A glycine, the only amino acid without a side chain, lay among the strands of the binding site on the target, a PepSY domain-containing protein from Gammaproteobacteria. Around it, leucines and a valine were interspersed with serines, lysines and arginines. The starting design was a helical minibinder of 91 residues that met this surface mainly through its second and fourth helices.

Target sequence: MVNKSILLSFLIFTGSFLWAAENKAACENISKAQAVSIAQSAIKGKALSASRSKRGDTVVYRVKVLLENGRVRTILVDGCKGQVIKVD

Starting binder sequence: SDEDELIERFAQYINGGGGSIDEIAEAYQKLKKKIKKMPADKQVKVVKKVLKKNPKFKKDIGQDLIDEFEEAGTPEAKKVAKAIKEILKES

This is the structural model for those sequences.
């Protein structure tokens, strides 16, 4: 009467995905000047203004571009990836 | 006056006076810099003149100026932005 097979079941506590989302300061890898250049490459015109704002986890540049027909368009540039998000 | 000359030059360029978009943008930037140095009541008067001279692009120019004053963020600048919004409603 010696057979003690106590197998501690490995409790796989699989419930926690431990990759915590980090809420840090907004990402910004490009300058205002670079955002202006990106916007002017995306549409034929001349930038009149650029402003930065935070949008969630990234900085967004709002670039206002004067077109040859006199319209002003707003181009949103992702300050982290350096890509056009939207043309209003 | 200097601001009146800048207003007229910008209007001539944007209304087909032969200016390149670079020249138009430069004239506009100079005009905005001059406006920013003015007291708030004069800023409203000069902006109204700019918009009157450019009726075809009134909304585009007006919205750009609203955004500039709102970005500045001071109470006086926000009052100017509000005044410009009212001018745009008058058509």
């Amino acid at each position: 009467m010696v057979n003690k097979s106590i197998l501690l079941s490995f409790l796989i506590f699989t419930g926690s995905f431990l990759w915590a989302a980090e809420n840090k300061a907004a990402c910004e890898n490009i300058s205002k000047a670079q955002a202006v250049s990106i916007a002017q490459s995306a549409i034929k015109g001349k930038a009149l203004s650029a402003s930065r704002s935070k949008r969630g986890d990234t900085v967004v540049y709002r670039v206002k571009v004067l077109l040859e027909n006199g319209r002003v368009r707003t181009i949103l540039v992702d300050g982290c990836k350096g890509q056009v998000i939207k043309v209003d | 006056s200097d601001e009146d000359e800048l207003i007229e030059r910008f209007a001539q360029y944007i209304n087909g006076g032969g200016g390149s978009i670079d020249e138009i943008a430069e004239a506009y930037q100079k005009l905005k810099k001059k406006i920013k140095k003015m007291p708030a009541d004069k800023q409203v008067k000069v902006v109204k003149k700019v918009l009157k001279k450019n009726p075809k692009f009134k909304k585009d120019i007006g919205q750009d100026l609203i955004d500039e004053f709102e970005e500045a963020g001071t109470p006086e600048a926000k009052k100017v932005a509000k005044a410009i919004k009212e001018i745009l409603k008058e058509s």

All structures and binding changes described here came from computational prediction, and none was measured in the laboratory. Mutations were made only in the binder, and each variant was compared with the baseline, the best design up to that point.

## Variant 1: I14V

The I14V variant's predicted affinity for the target was essentially maintained. In this pose, neither isoleucine nor valine at this position in helix 1 made steady contact with the target, so removing a methyl group probably had little to disturb. The starting design remained the baseline.

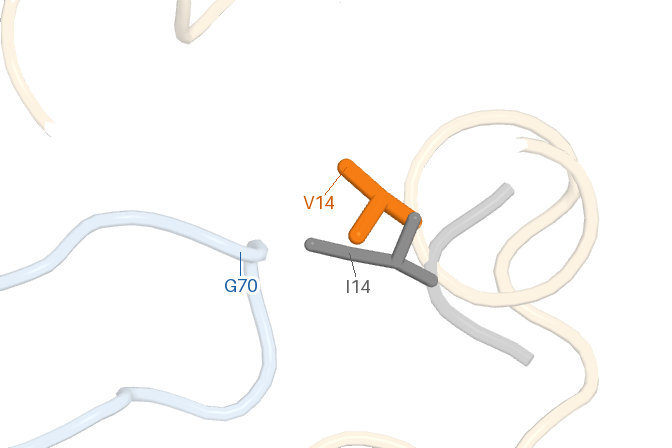
I14V near target G70, with the old side chain in gray, the new one in orange and target residues in blue. Here and below, any dashes link polar atoms that lie close in one sampled model; the text goes by what most predictions agree on, which may be fewer bonds.

## Variant 2: F57N

In a word, the prediction for F57N was better, and by a large margin. The phenylalanine, in a binder loop, had simply rested against target G70. Asparagine formed hydrogen bonds to the backbone of target G70 and V72 and packed against R71 and V72. A small amide can pair with exposed backbone groups as a phenyl ring cannot, which plausibly explained the gain. F57N was carried forward.

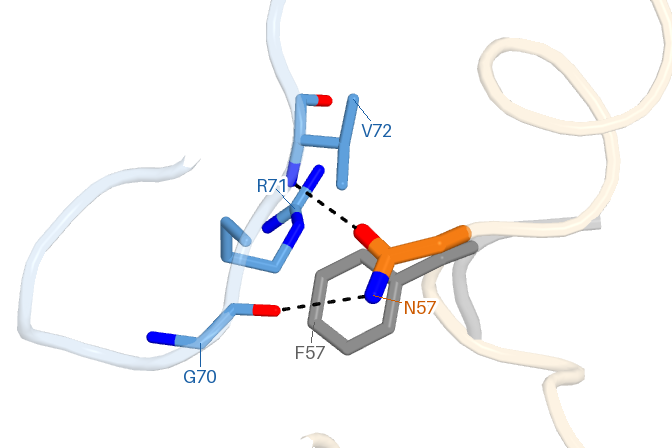
F57N beside target G70, R71 and V72, with the old binder superimposed on the new pose.

## Variant 3: I21V

For the modelled complex, I21V was an affinity-reducing change. The isoleucine, in helix 2, had packed against target G45, K46, L66 and E68. Valine retained the other contacts but no longer reached G45, suggesting that the shorter side chain filled this space less well. The mutation was discarded.

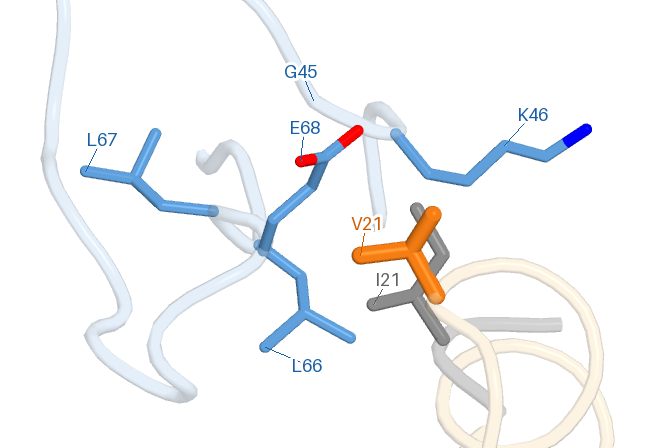
I21V among target G45, K46, L66, L67 and E68.

## Variant 4: Q63T

Relative to the baseline, Q63T greatly raised the predicted affinity. The glutamine, in helix 4, had only grazed target R62 and K64, whereas threonine formed a hydrogen bond to K64. The backbone of binder D60 also gained a hydrogen bond to that lysine, while binder D67 lost its salt bridge to it. A short, less flexible hydroxyl side chain may have allowed the helix to settle more favorably around the lysine. Q63T joined F57N in the baseline.

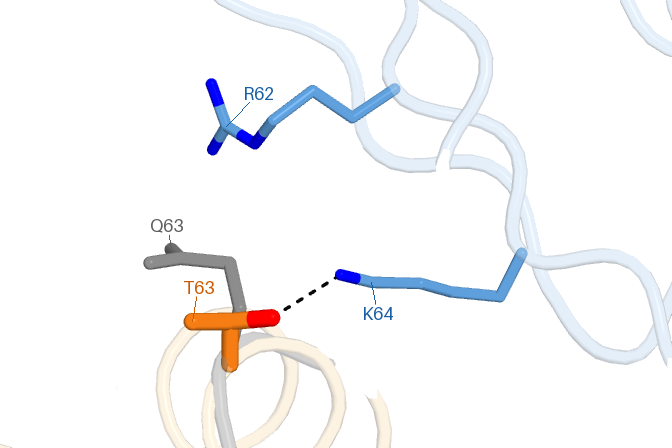
Q63T beside target R62 and K64.

## Variant 5: N57M

The N57M variant looked, in the prediction, like a much weaker binder than the baseline. Methionine gave up the loop's hydrogen bonds to the backbone of target G70 and V72, making only glancing contact with L48 and V72. Binder I14, which by now packed against target G70, lost that contact, and binder D60 lost its hydrogen bonds to target K64 and T74. A new hydrogen bond from binder K32 to the backbone of target L48 did not compensate. These losses suggested that the asparagine also helped to position its neighbors, and it was retained.

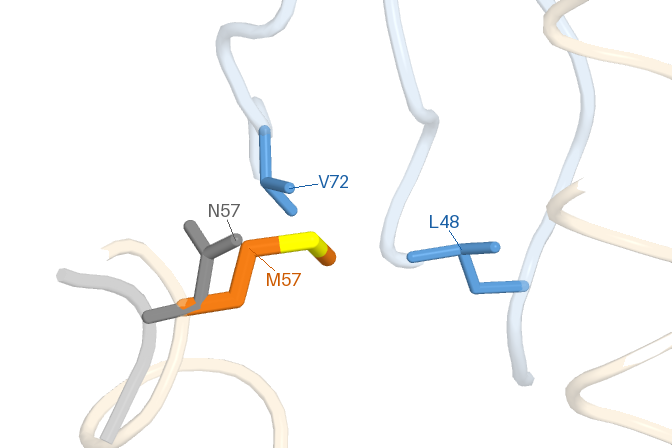
N57M near target L48 and V72, with the old binder superimposed on the new pose.

## Variant 6: D60M

With D60M, the binder was predicted to hold the target far more loosely. The aspartate, in helix 4, had packed against target V72 and formed hydrogen bonds to T74 and, through its own backbone, to K64. Methionine packed against target L48, K64 and V72 but made no hydrogen bond. Binder N57 also lost its bond to the backbone of target G70 and its packing on R71, and binder I14 left G70, although binder K32 again reached the backbone of target L48. Hydrophobic contact seemed a poor replacement for this polar network, so D60 stayed.

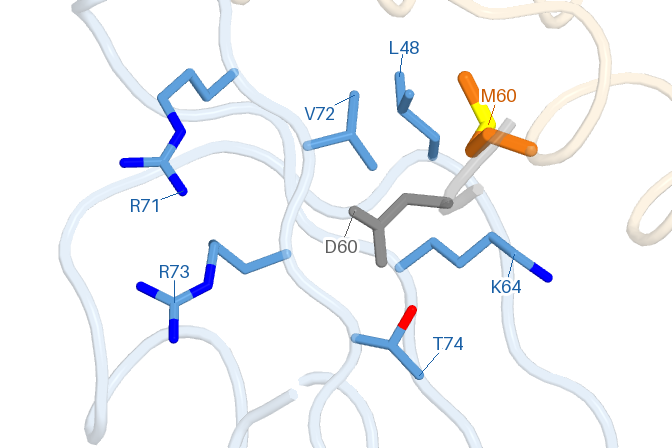
D60M among target L48, K64, V72 and T74.

## Variant 7: I14K+A25V+N57D

The computed affinity of I14K+A25V+N57D was about the same as that of the baseline. Aspartate at the loop position kept the hydrogen bond to the backbone of target V72 and added a salt bridge to R71, but lost the bond to G70. The new lysine in helix 1 bonded to the G70 backbone instead. Valine in helix 2 extended the alanine's packing from target K46 to L48, and binder D60 gained a bond to the backbone of target T74.

Aspartate resembles asparagine in size and shape, which may be why it was tolerated, although the accompanying mutations could have masked a cost. None of the three was adopted.

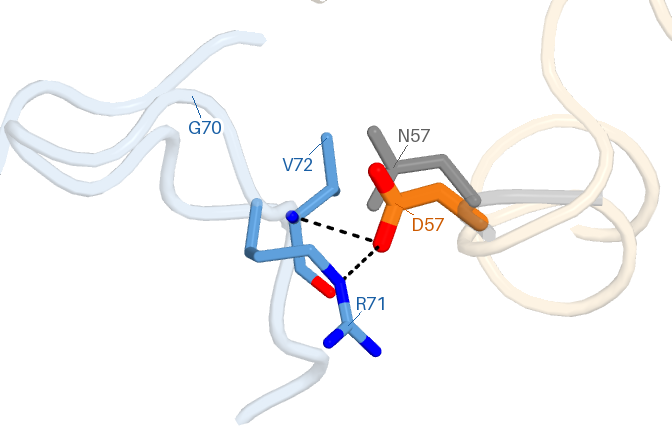
N57D, from the combined variant, beside target G70, R71 and V72.

## Variant 8: E8D

The predicted effect of E8D was best summarized as neutral. Neither acid had a lasting contact with the target from this position in helix 1, and the exchange preserved the charge. The baseline was unchanged.

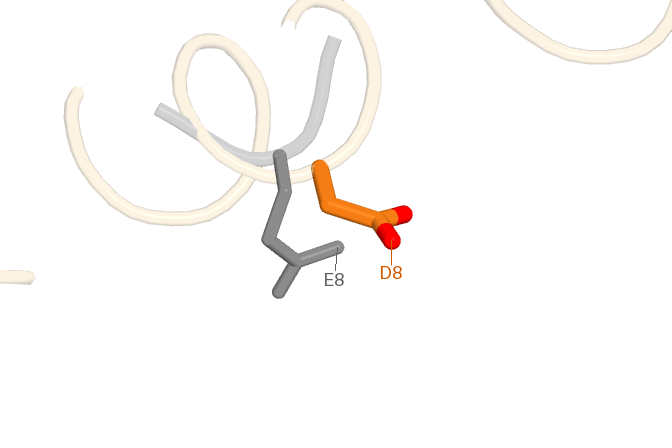
E8D, with no target residue close enough to be drawn.

## Variant 9: N57F

In the computed complex, N57F was a strongly affinity-reducing change. The restored phenylalanine only brushed target G70, and the loop's hydrogen bonds to the target backbone disappeared. As with methionine, binder I14 left G70 and binder D60 lost its bonds to target K64 and T74, while binder K32 gained one to the backbone of L48. The predicted advantage of asparagine thus persisted in the presence of Q63T, and the reversion was rejected.

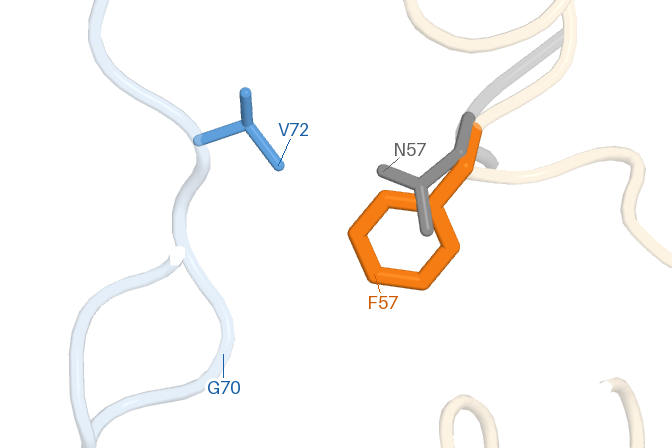
N57F near target G70 and V72, with the old binder superimposed on the new pose.

## Variant 10: A25Y

Compared with the baseline, A25Y neither raised nor lowered the expected affinity appreciably. Alanine in helix 2 had packed against target K46, and tyrosine reached L48 as well. The position evidently had room for a ring, but the added contact brought no clear benefit, and the mutation was not kept.

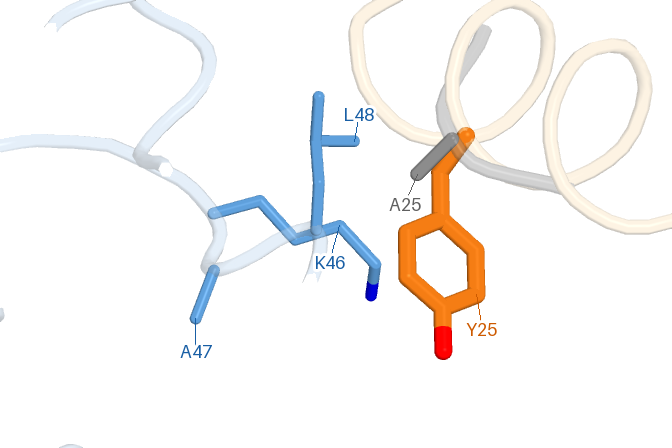
A25Y beside target K46, A47 and L48.

## Variant 11: Q29L

As modelled, Q29L appeared to be neither a better nor a worse binder than the baseline. The glutamine, in helix 2, had formed a hydrogen bond to the backbone of target L48, which the leucine only skimmed. That bond therefore seemed to contribute little, in contrast to the backbone pairing at the loop. Q29 remained in place.

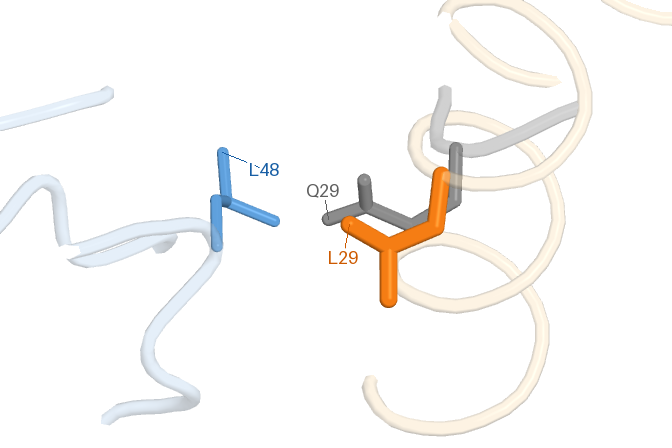
Q29L beside target L48.

## Variant 12: D64K

Binding of the D64K variant was predicted to be far looser than that of the baseline. The binder's aspartate, in helix 4, had formed a hydrogen bond to target S49 and packed against target K64. With lysine, the complex could not be modelled with confidence, so no new contacts could be assigned. Placing a long, positively charged side chain beside a target lysine was a likely cause, though this remained an inference. The aspartate was kept.

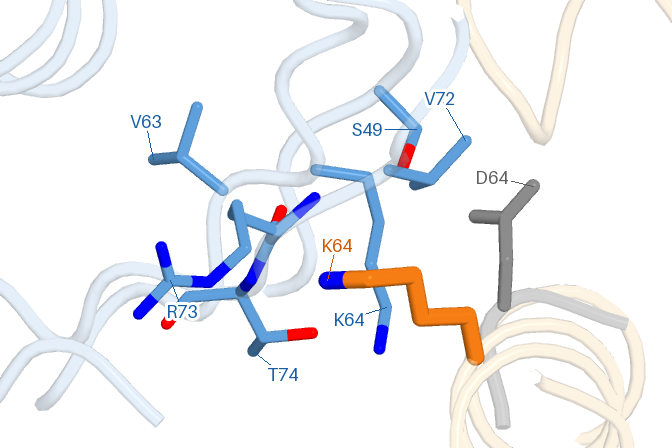
D64K near target S49, K64, V72 and T74, with the variant superimposed on the earlier design's pose.

## Variant 13: I14T+A25W+Y28F

The predicted affinity of I14T+A25W+Y28F for the target decreased. Threonine in helix 1 still packed against target G70, and phenylalanine in helix 2 still packed against L48. Tryptophan added packing on target L48 and a hydrogen bond to the backbone of A47, while keeping the alanine's contact with K46. Elsewhere, binder I24 lost its contact with target L66, and binder Y13 moved onto L66 and bonded to the backbone of target L67 and E68.

These contacts did not readily explain the decline, nor could it be assigned to any one mutation. All three were discarded.

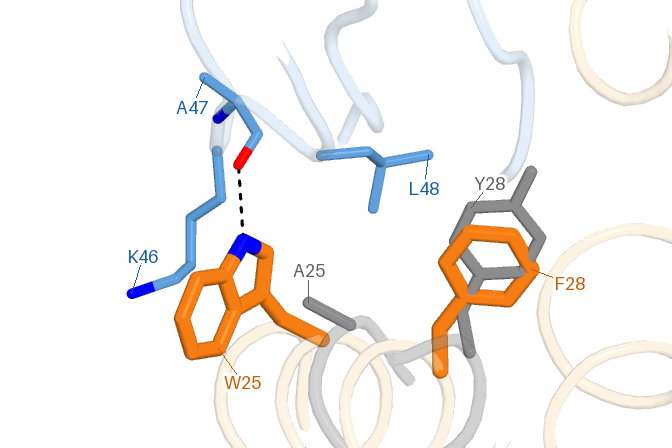
A25W and Y28F, from the combined variant, beside target K46, A47 and L48.

## Variant 14: N57R

Put briefly, the prediction for N57R was much worse. Arginine packed against target G70 and still formed a hydrogen bond to its backbone, but the contacts with R71 and V72 were gone. Binder I14 again left G70, and binder D60 lost its bonds to target K64 and T74.

Polarity alone was therefore insufficient. Asparagine and aspartate both bonded to the backbone of target V72, whereas phenylalanine, methionine and arginine did not, which pointed to a need for a short polar side chain. Repulsion from target R71 may have added to the cost. N57 was retained.

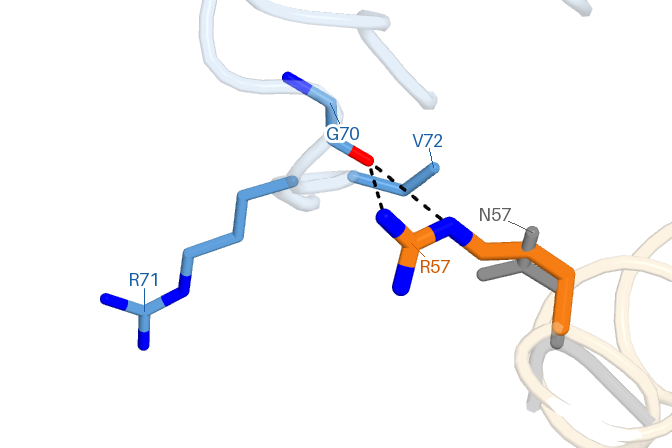
N57R beside target G70, R71 and V72, with the old binder superimposed on the new pose.

## Variant 15: R9E+I21Q+A25I

In complex with the target, R9E+I21Q+A25I was predicted to be affinity-enhancing. Position 9, in helix 1, had no steady target contact before or after. In helix 2, the glutamine gave up the packing on target G45 and E68, kept that on K46 and L66, and formed hydrogen bonds to the backbone of L66 and L67. The new isoleucine at position 25 packed against target K46 and L48, and binder K32 gained a hydrogen bond to target S49.

Backbone bonding may have offset the lost G45 contact, as valine at position 21 could not, and the reversed charge at position 9 may have suited the basic site. No mutation was tested alone, however, so the gain belonged to the set. All three entered the baseline.

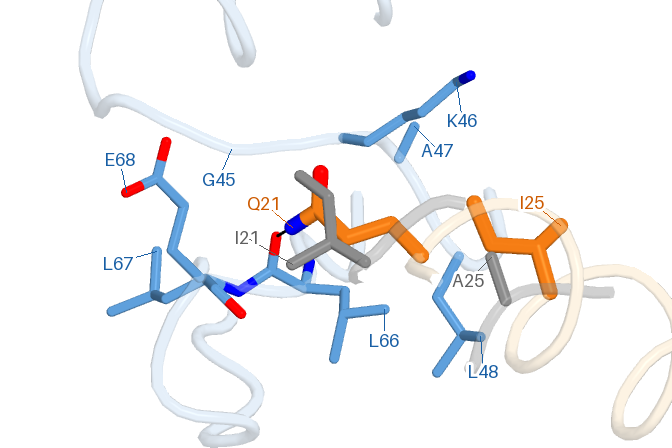
I21Q and A25I, from the combined variant, beside target K46, L48, L66 and L67.

## Variant 16: D67E

Against the new baseline, D67E left the computed affinity largely where it was. The aspartate, in helix 4, had formed a hydrogen bond to target S51 and a salt bridge to R62. The longer glutamate kept the S51 bond, packed against R62 and formed its salt bridge with target K64 instead, while binder D60 lost its backbone bond to that lysine. One basic partner had apparently served about as well as another. D67 was left in place.

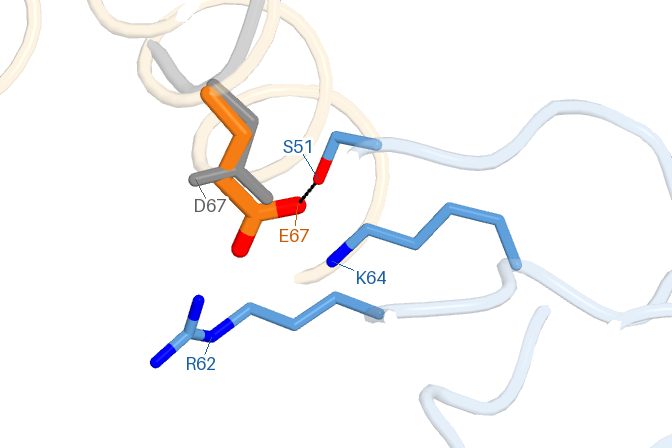
D67E among target S51, R62 and K64.

## Variant 17: D22Y

The D22Y variant was predicted to be about as good a binder as the baseline. A salt bridge from helix 2 to target K46 gave way to packing of the tyrosine against the same residue. Lysine offers a hydrocarbon stem as well as a charge, so the two interactions may have been of similar value. The mutation was not adopted.

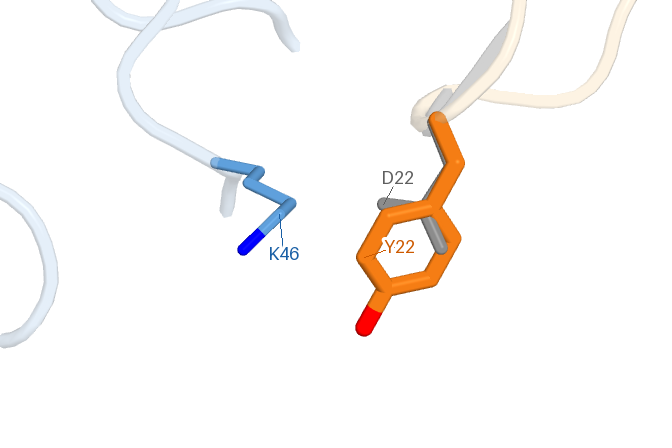
D22Y beside target K46.

## Variant 18: E68S

With E68S, the binder was expected to hold the target much as the baseline did. The binder's glutamate, in helix 4, had made only marginal contact with target S49, and serine made similarly faint contact with S51. Binder D67 lost its contacts with S51 and binder I14 its packing on target G70, suggesting that neither interaction was essential. The baseline stood.

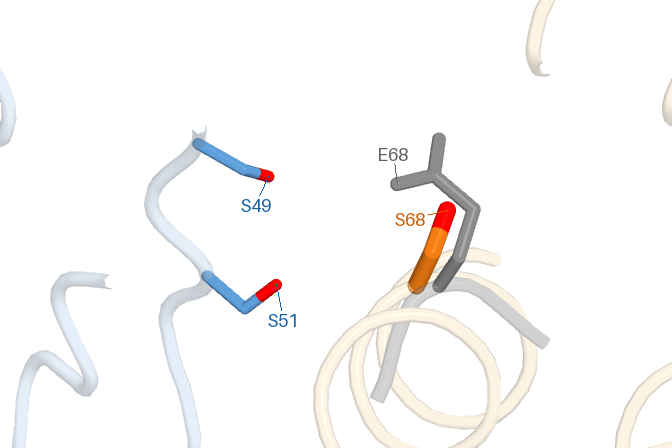
E68S near target S49 and S51.

## The final design and the preferences of the site

The best design overall was variant 15, which carried R9E+I21Q+A25I+F57N+Q63T. Its interface was modelled with confidence, and its predicted binding was far better than that of the starting design.

Final binder sequence: SDEDELIEEFAQYINGGGGSQDEIIEAYQKLKKKIKKMPADKQVKVVKKVLKKNPKNKKDIGTDLIDEFEEAGTPEAKKVAKAIKEILKES

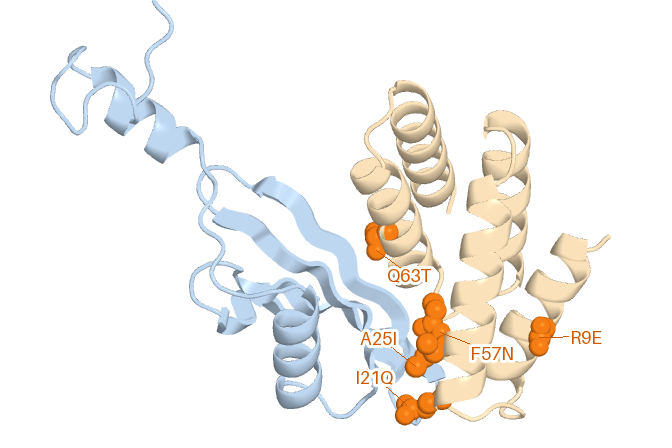
The final complex, with the target in pale blue, the binder in pale orange and side chains that differ from the start as orange spheres.

The predictions chiefly favored short polar side chains in the binder's loop and fourth helix. Position 57 called for asparagine, paired with the backbone of target G70 and V72, although aspartate was tolerated in one combination. Aspartate was favored at position 60, beside target V72 and T74, threonine at 63, bonded to target K64, and aspartate at 64, bonded to target S49. Either acid served at position 67, near target R62 and K64.

Helix 2 covered target K46, L48 and L66 and was more permissive. Position 21 appeared to need a side chain with enough reach, either isoleucine for packing or, as in the best combination, glutamine for backbone bonding. Positions 22, 25 and 29 each accepted quite different chemistry with little predicted effect.

The predictions weighed against long or aromatic side chains at position 57, methionine at 60, lysine at 64 and shortening to valine at 21. Added hydrophobic contact alone brought no predicted gain, and the modelled site responded best to compact polar groups placed against its exposed backbone and around target K64.